# A Helical Minibinder for Ribosomal Protein uS9

An arginine stood out on a strand of the target, offering a positive tip for pairing and a long stem for packing. That target was small ribosomal subunit protein uS9 from Hydrogenovibrio crunogenus, and its partner was a 68-residue minibinder. All structures and outcomes here were computed from predicted interfaces, not measured.

Target sequence: MATEQYYGTGRRKNSVARVFLRAGSGKMTVNGRDVTEYFARETDLMVINQPLEATENADKFDVTITVTGGGTTGQAGAVRHGISRALVVFNEDNRSTLRQRGLLTRDARKVERKKVGLRKARRRPQFSKR

Starting binder: SRKEITKRVYRAYKRFAPSLGELIQILEDWADSSGGEERETLDEIRRKLPDLNIFMFDVYISIQDKLF

Computed backbone of the complex, before any changes:
Amino acid sequence: MATEQYYGTGRRKNSVARVFLRAGSGKMTVNGRDVTEYFARETDLMVINQPLEATENADKFDVTITVTGGGTTGQAGAVRHGISRALVVFNEDNRSTLRQRGLLTRDARKVERKKVGLRKARRRPQFSKR
Amino acid sequence: SRKEITKRVYRAYKRFAPSLGELIQILEDWADSSGGEERETLDEIRRKLPDLNIFMFDVYISIQDKLF
Repeated sequence: MATEQYYGTGRRKNSVARVFLRAGSGKMTVNGRDVTEYFARETDLMVINQPLEATENADKFDVTITVTGGGTTGQAGAVRHGISRALVVFNEDNRSTLRQRGLLTRDARKVERKKVGLRKARRRPQFSKR
Repeated sequence: SRKEITKRVYRAYKRFAPSLGELIQILEDWADSSGGEERETLDEIRRKLPDLNIFMFDVYISIQDKLF
């Protein structure tokens, strides 16, 4: 019968990601292409995988992603937030872990209430250590 | 019970969010085949709907946090 799906929307600048999670083996597709074909940069792939790794859900889901707008770095950020939100729908217990890691934070106002340790290298989005 | 209410909220959000996601996709397809004033209007609407979906996620989480 139909497998349950968990939906999340992500946004980063002008990029919008629609993310569907379903139980599986770790297959990720973006706009109908394998995730490694769509996102060539290793840093973008690392960004996308952060929510799954943080919640110990790597390789447990097949992920179908549709992303539009912006550049690939912005799209990777949108995808990350979409995956994060879908993971909360999957299991409420993921909420605290993802929020602590800043993976559910939507804008700069949240960053201001948290210490500003994330301001490093703002020209191109990169992982800052947290 | 509060546990039953939490489950009902989850189910409602689970139905709502993908439906709005489908509308976003429909409008993107429509905008891809349009131009001029029609395209400009569709672009404005397309900016709003993802934010609405995210706002509704925030409402859903706020209810869950307040109930737990």

Each design was made from, and compared with, the parent sequence, meaning the best one so far.

## The helical face and the strands

The first design changed binder Gly21 to Gln and Phe57 to Ile. The glycine had grazed target Tyr7 and Arg18, while the phenylalanine had rested against target Arg85, Val88 and Leu104. With both substitutions, predicted affinity fell sharply. The binder could not be placed reliably, so neither crowding at position 21 nor loss of the ring could be singled out.

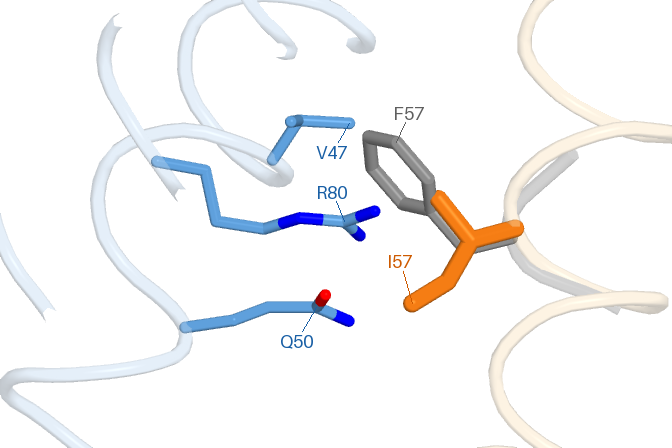
Phe57 to Ile is shown with the old binder laid onto the new pose, the old side chain gray, the new one orange, and target Val47, Gln50 and Arg80 blue. Throughout, dashed lines are the polar contacts of just the one model drawn; the description keeps to bonds found in a majority of the models.

Another design changed binder Pro50, which lay against target Arg11 and Val16, to Glu. The modelled complex seemed far more loosely bound. Glu50 formed a salt bridge with target Arg18, but the binder shifted, losing contacts with target Tyr7 and the hydrogen bond from its own Gln25 to Arg18. In this setting, the rearrangement may have cost more than the charge pair returned.

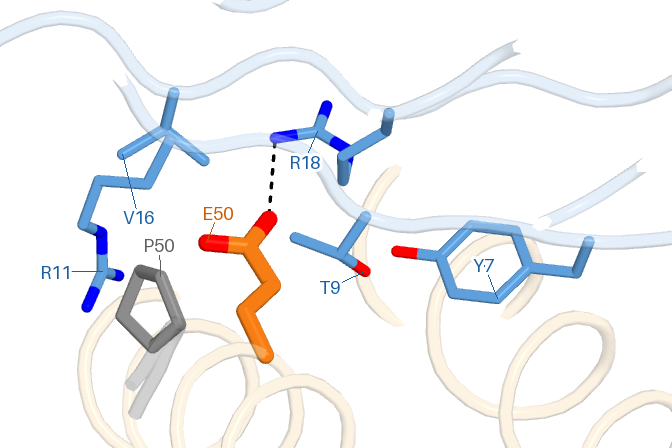
Pro50 to Glu is shown with target Tyr7, Thr9, Arg11, Val16 and Arg18.

Next came binder Pro18 to Ile and Phe68 to Asp. The proline had touched target Tyr7 and Phe20, while the terminal phenylalanine had no lasting partner. With these in place, the binder was predicted to outbind the parent sequence, and both were kept. In a shifted pose, Ile18 met target Glu4 and Tyr6, and Asp68 paired with target Arg95. Either the new packing or the complementary charge could have helped.

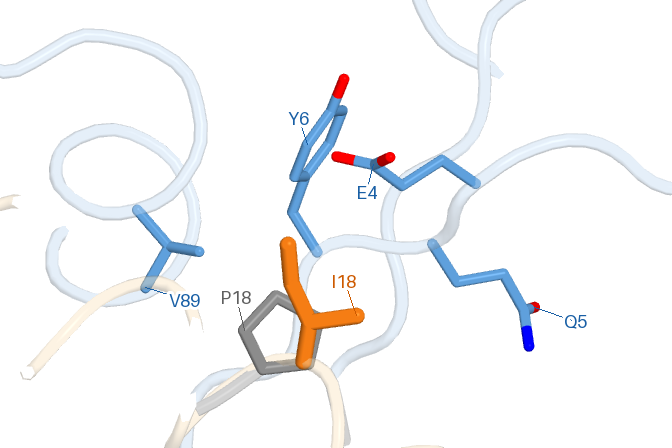
Pro18 to Ile is shown near target Glu4, Gln5, Tyr6 and Val89, with the old binder laid onto the new pose.

Binder Pro50 to Glu then returned alongside Asn53 to Asp. Pro50 now touched target Val16, while Asn53 lay against target Tyr7 and hydrogen-bonded to target Thr9. Predicted binding appeared greatly enhanced, and both substitutions were carried forward. Asp53 preserved those contacts, and Glu50 packed against Thr9 and bridged to target Arg18. Acids plausibly suited these arginine-bearing strands, but Glu50's earlier showing suggested that it depended on Asp53, the altered parent sequence, or both.

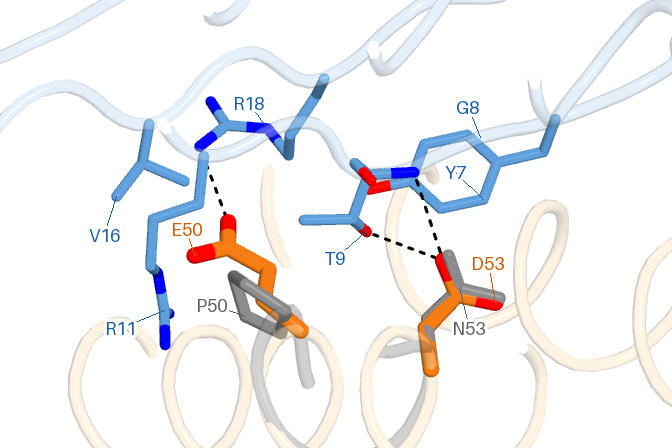
Asn53 to Asp and Pro50 to Glu are shown with target Tyr7, Thr9, Arg11, Val16 and Arg18.

## Along the binder's second helix

Binder Ser62, which had no consistent contact with the target, became Met. The calculation placed this design slightly above the parent sequence, and it was retained. Met62 found no steady partner either, so the contacts left the small gain unexplained.

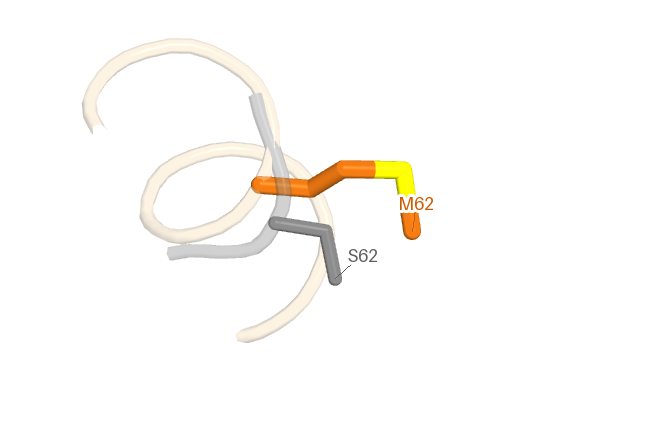
Ser62 to Met is shown with no target residue near enough to draw.

The following design changed binder Ser1 to Met and Ile54 to Asp. The serine had no regular partner, and the isoleucine leaned on target Thr9 and Arg11. The computed verdict on binding was neutral, and neither was kept. Met1 stayed unengaged, while Asp54 formed salt bridges with target Arg11 and Arg85. These perhaps only repaid the lost packing and the cost of stripping water from an acid.

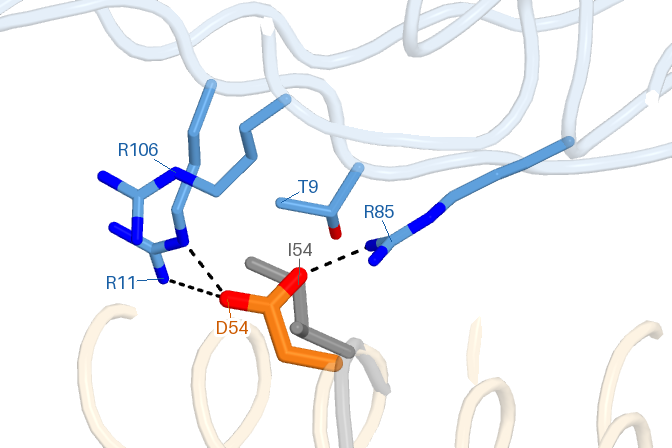
Ile54 to Asp is shown with target Thr9, Arg11, Arg85 and Arg106.

## Where the first helix met a helix end

Binder Lys14 was changed to Tyr. The lysine had lain against target Tyr6 and Val89 and hydrogen-bonded to the backbone of target Phe90. Expected affinity dropped steeply, and no trustworthy pose emerged. A rigid, neutral ring may have been a poor replacement for a flexible chain with a charged tip.

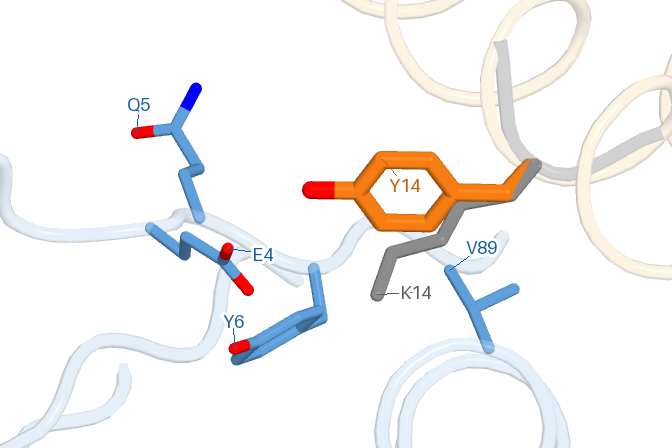
Lys14 to Tyr is shown near target Glu4, Gln5, Tyr6 and Val89, with the old binder laid onto the new pose.

Binder Tyr10 to Phe came with Gln25 to Leu. The tyrosine had hydrogen-bonded to the target backbone at Val89, Phe90 and Asn91, while the glutamine had bonded to target Gln5 and touched target Phe20. The predicted complex seemed more loosely bound. Phe10 packed against target Val89, Asn91 and Glu92, and Leu25 against Phe20, but neither side chain could form hydrogen bonds. Either loss might have mattered.

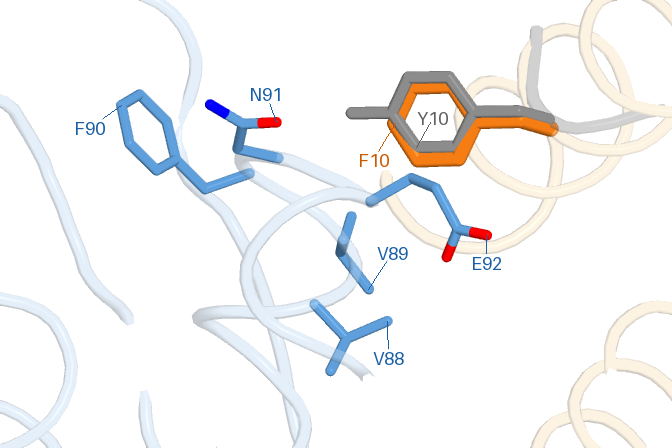
Tyr10 to Phe is shown with target Val88 through Glu92.

Binder Tyr10, with those same backbone bonds, was then changed to His. In the prediction, this binder outperformed the parent sequence and replaced it. His10 hydrogen-bonded to the target backbone at Val88, Val89 and Glu92, and binder Lys14 gained a salt bridge with target Glu4. A smaller ring that remained polar probably fitted the end of this target helix more comfortably.

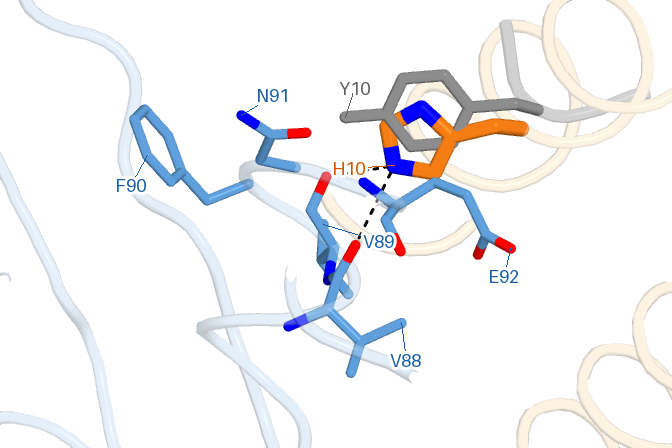
Tyr10 to His is shown with target Val88 through Glu92.

## The charged patches

Binder Ile61, which rested on target Arg95, became Asp. Modelled binding appeared essentially unaffected, and the isoleucine stayed. Asp61 formed salt bridges with target Arg95, Arg99 and Arg106, but binder Lys14 lost its backbone bond and binder Tyr60 left target Val88. The gains and losses may have cancelled.

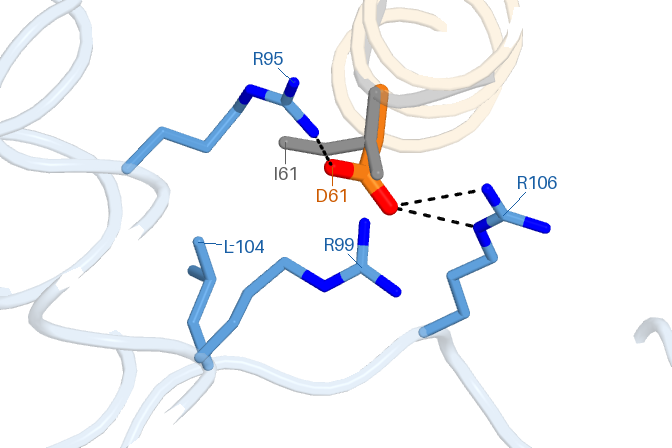
Ile61 to Asp is shown with target Arg95, Arg99, Leu104 and Arg106.

Binder Thr6, which touched target Glu92, was changed to Arg. The prediction put this design about level with the parent sequence, so it was not adopted. Arg6 paired with Glu92 but also approached target Arg95, where repulsion plausibly offset the attraction.

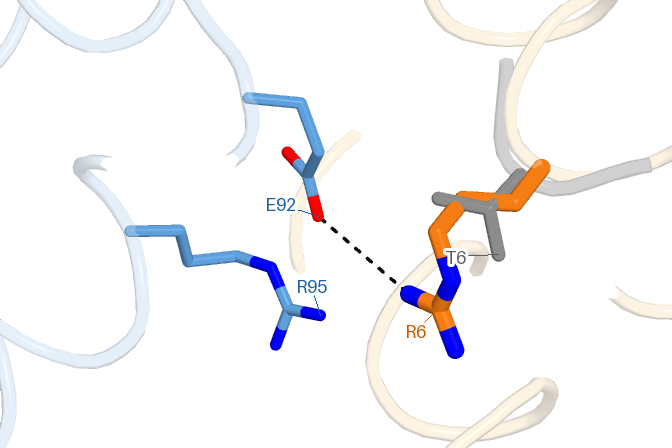
Thr6 to Arg is shown with target Glu92 and Arg95.

Another design combined binder Glu28 to Gln with Gln64 to Lys. The glutamate had bridged to target Arg18 and hydrogen-bonded to target Thr66, while the glutamine had lain against target Glu92 and Arg95. The predicted binding verdict was strongly unfavorable. Gln28 made only a hydrogen bond to Arg18, and Lys64 paired with Glu92 while bringing positive charge close to Arg95. The lost salt bridge, the repulsion, or both could have been responsible.

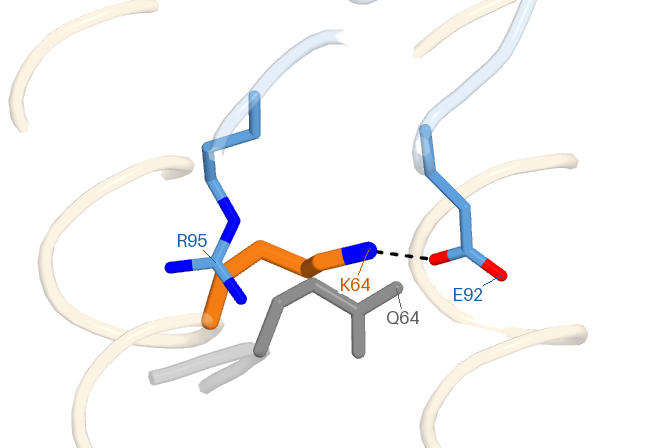
Gln64 to Lys is shown with target Glu92 and Arg95.

## The hydrophobic patch and its rim

Binder Thr6 to Arg was then paired with Phe57 to Trp. The threonine had touched target Glu92, and the phenylalanine target Arg85, Val88 and Leu104. Computed affinity fell. Arg6 again sat by Glu92 and target Arg95, and Trp57 kept the old ring's partners, but binder Tyr60 lost Val88. Since Arg6 alone had been neutral, the bulkier ring was the likelier cause.

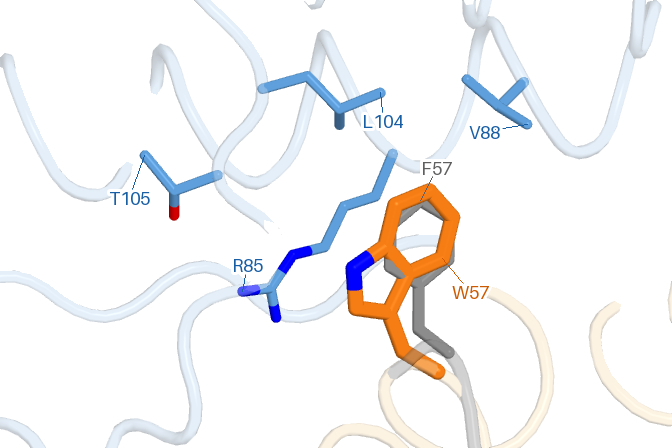
Phe57 to Trp is shown with target Arg85, Val88, Leu104 and Thr105.

Binder Glu50 to Asp came with Phe57 to Glu. Glu50 had reached target Thr9 and Arg18, and Phe57 had covered its usual patch. The modelled complex seemed much more loosely bound, with no dependable placement of the binder. Charge against target Val88 and Leu104 was plausibly costly, although the shorter acid at position 50 may also have contributed.

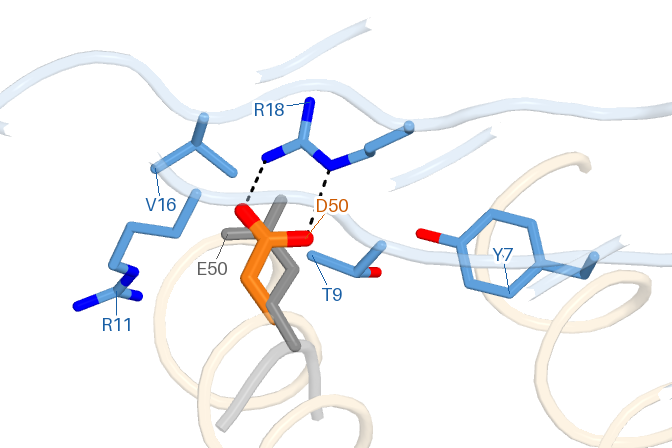
Glu50 to Asp is shown with target Tyr7, Thr9, Arg11, Val16 and Arg18.

Binder Asp65, which formed salt bridges with target Arg95 and Arg99, became Ser. This binder was predicted to underperform the parent sequence, so the aspartate stayed. Ser65 hydrogen-bonded to target Arg109 instead, and a neutral hydroxyl probably could not replace the lost charge pairing.

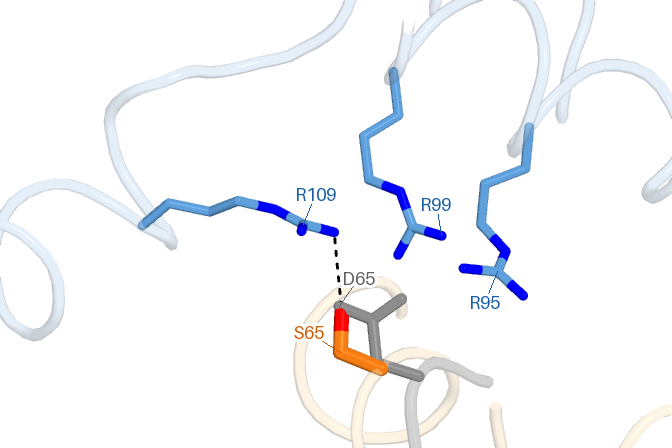
Asp65 to Ser is shown with target Arg95, Arg99 and Arg109.

## The whole interface

The best design, predicted to bind far better than the start and with a confidently modelled interface, carried Tyr10 to His, Pro18 to Ile, Pro50 to Glu, Asn53 to Asp, Ser62 to Met and Phe68 to Asp.

Its sequence: SRKEITKRVHRAYKRFAISLGELIQILEDWADSSGGEERETLDEIRRKLEDLDIFMFDVYIMIQDKLD

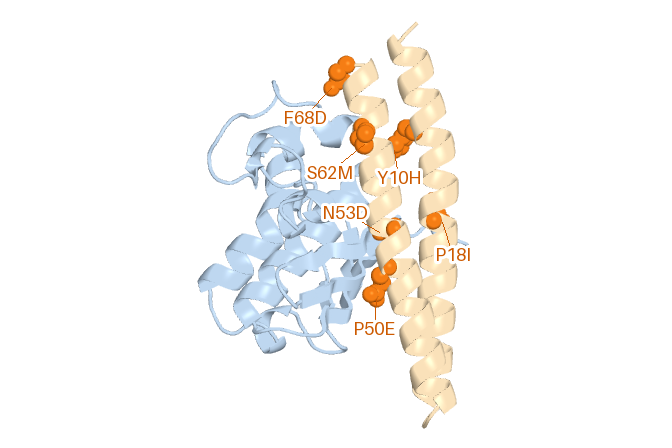
The final complex is shown with the target pale blue, the binder pale orange, and side chains differing from the start as orange spheres.

The predictions favored a binder with an aromatic anchor flanked by well-placed acids. Binder Phe57 covered target Arg85, Val88 and Leu104, and every design that replaced it fared worse, though none changed it alone. Binder Glu28 and Glu50 faced target Arg18, binder Asp53 bonded to target Thr9, and binder Asp65 and Asp68 met target Arg95. On the binder's first helix, the preferred set was a compact hydrogen-bonding ring at position 10, lysine at 14 and isoleucine at 18.

The predictions argued against tyrosine at binder position 14 and against removing the charge at 65. They offered no reward for designs that put positive side chains beside target Arg95, or that traded the binder's packing isoleucines at 54 and 61 for acids. An added salt bridge seemed worthwhile only when the surrounding packing and hydrogen bonds supported it.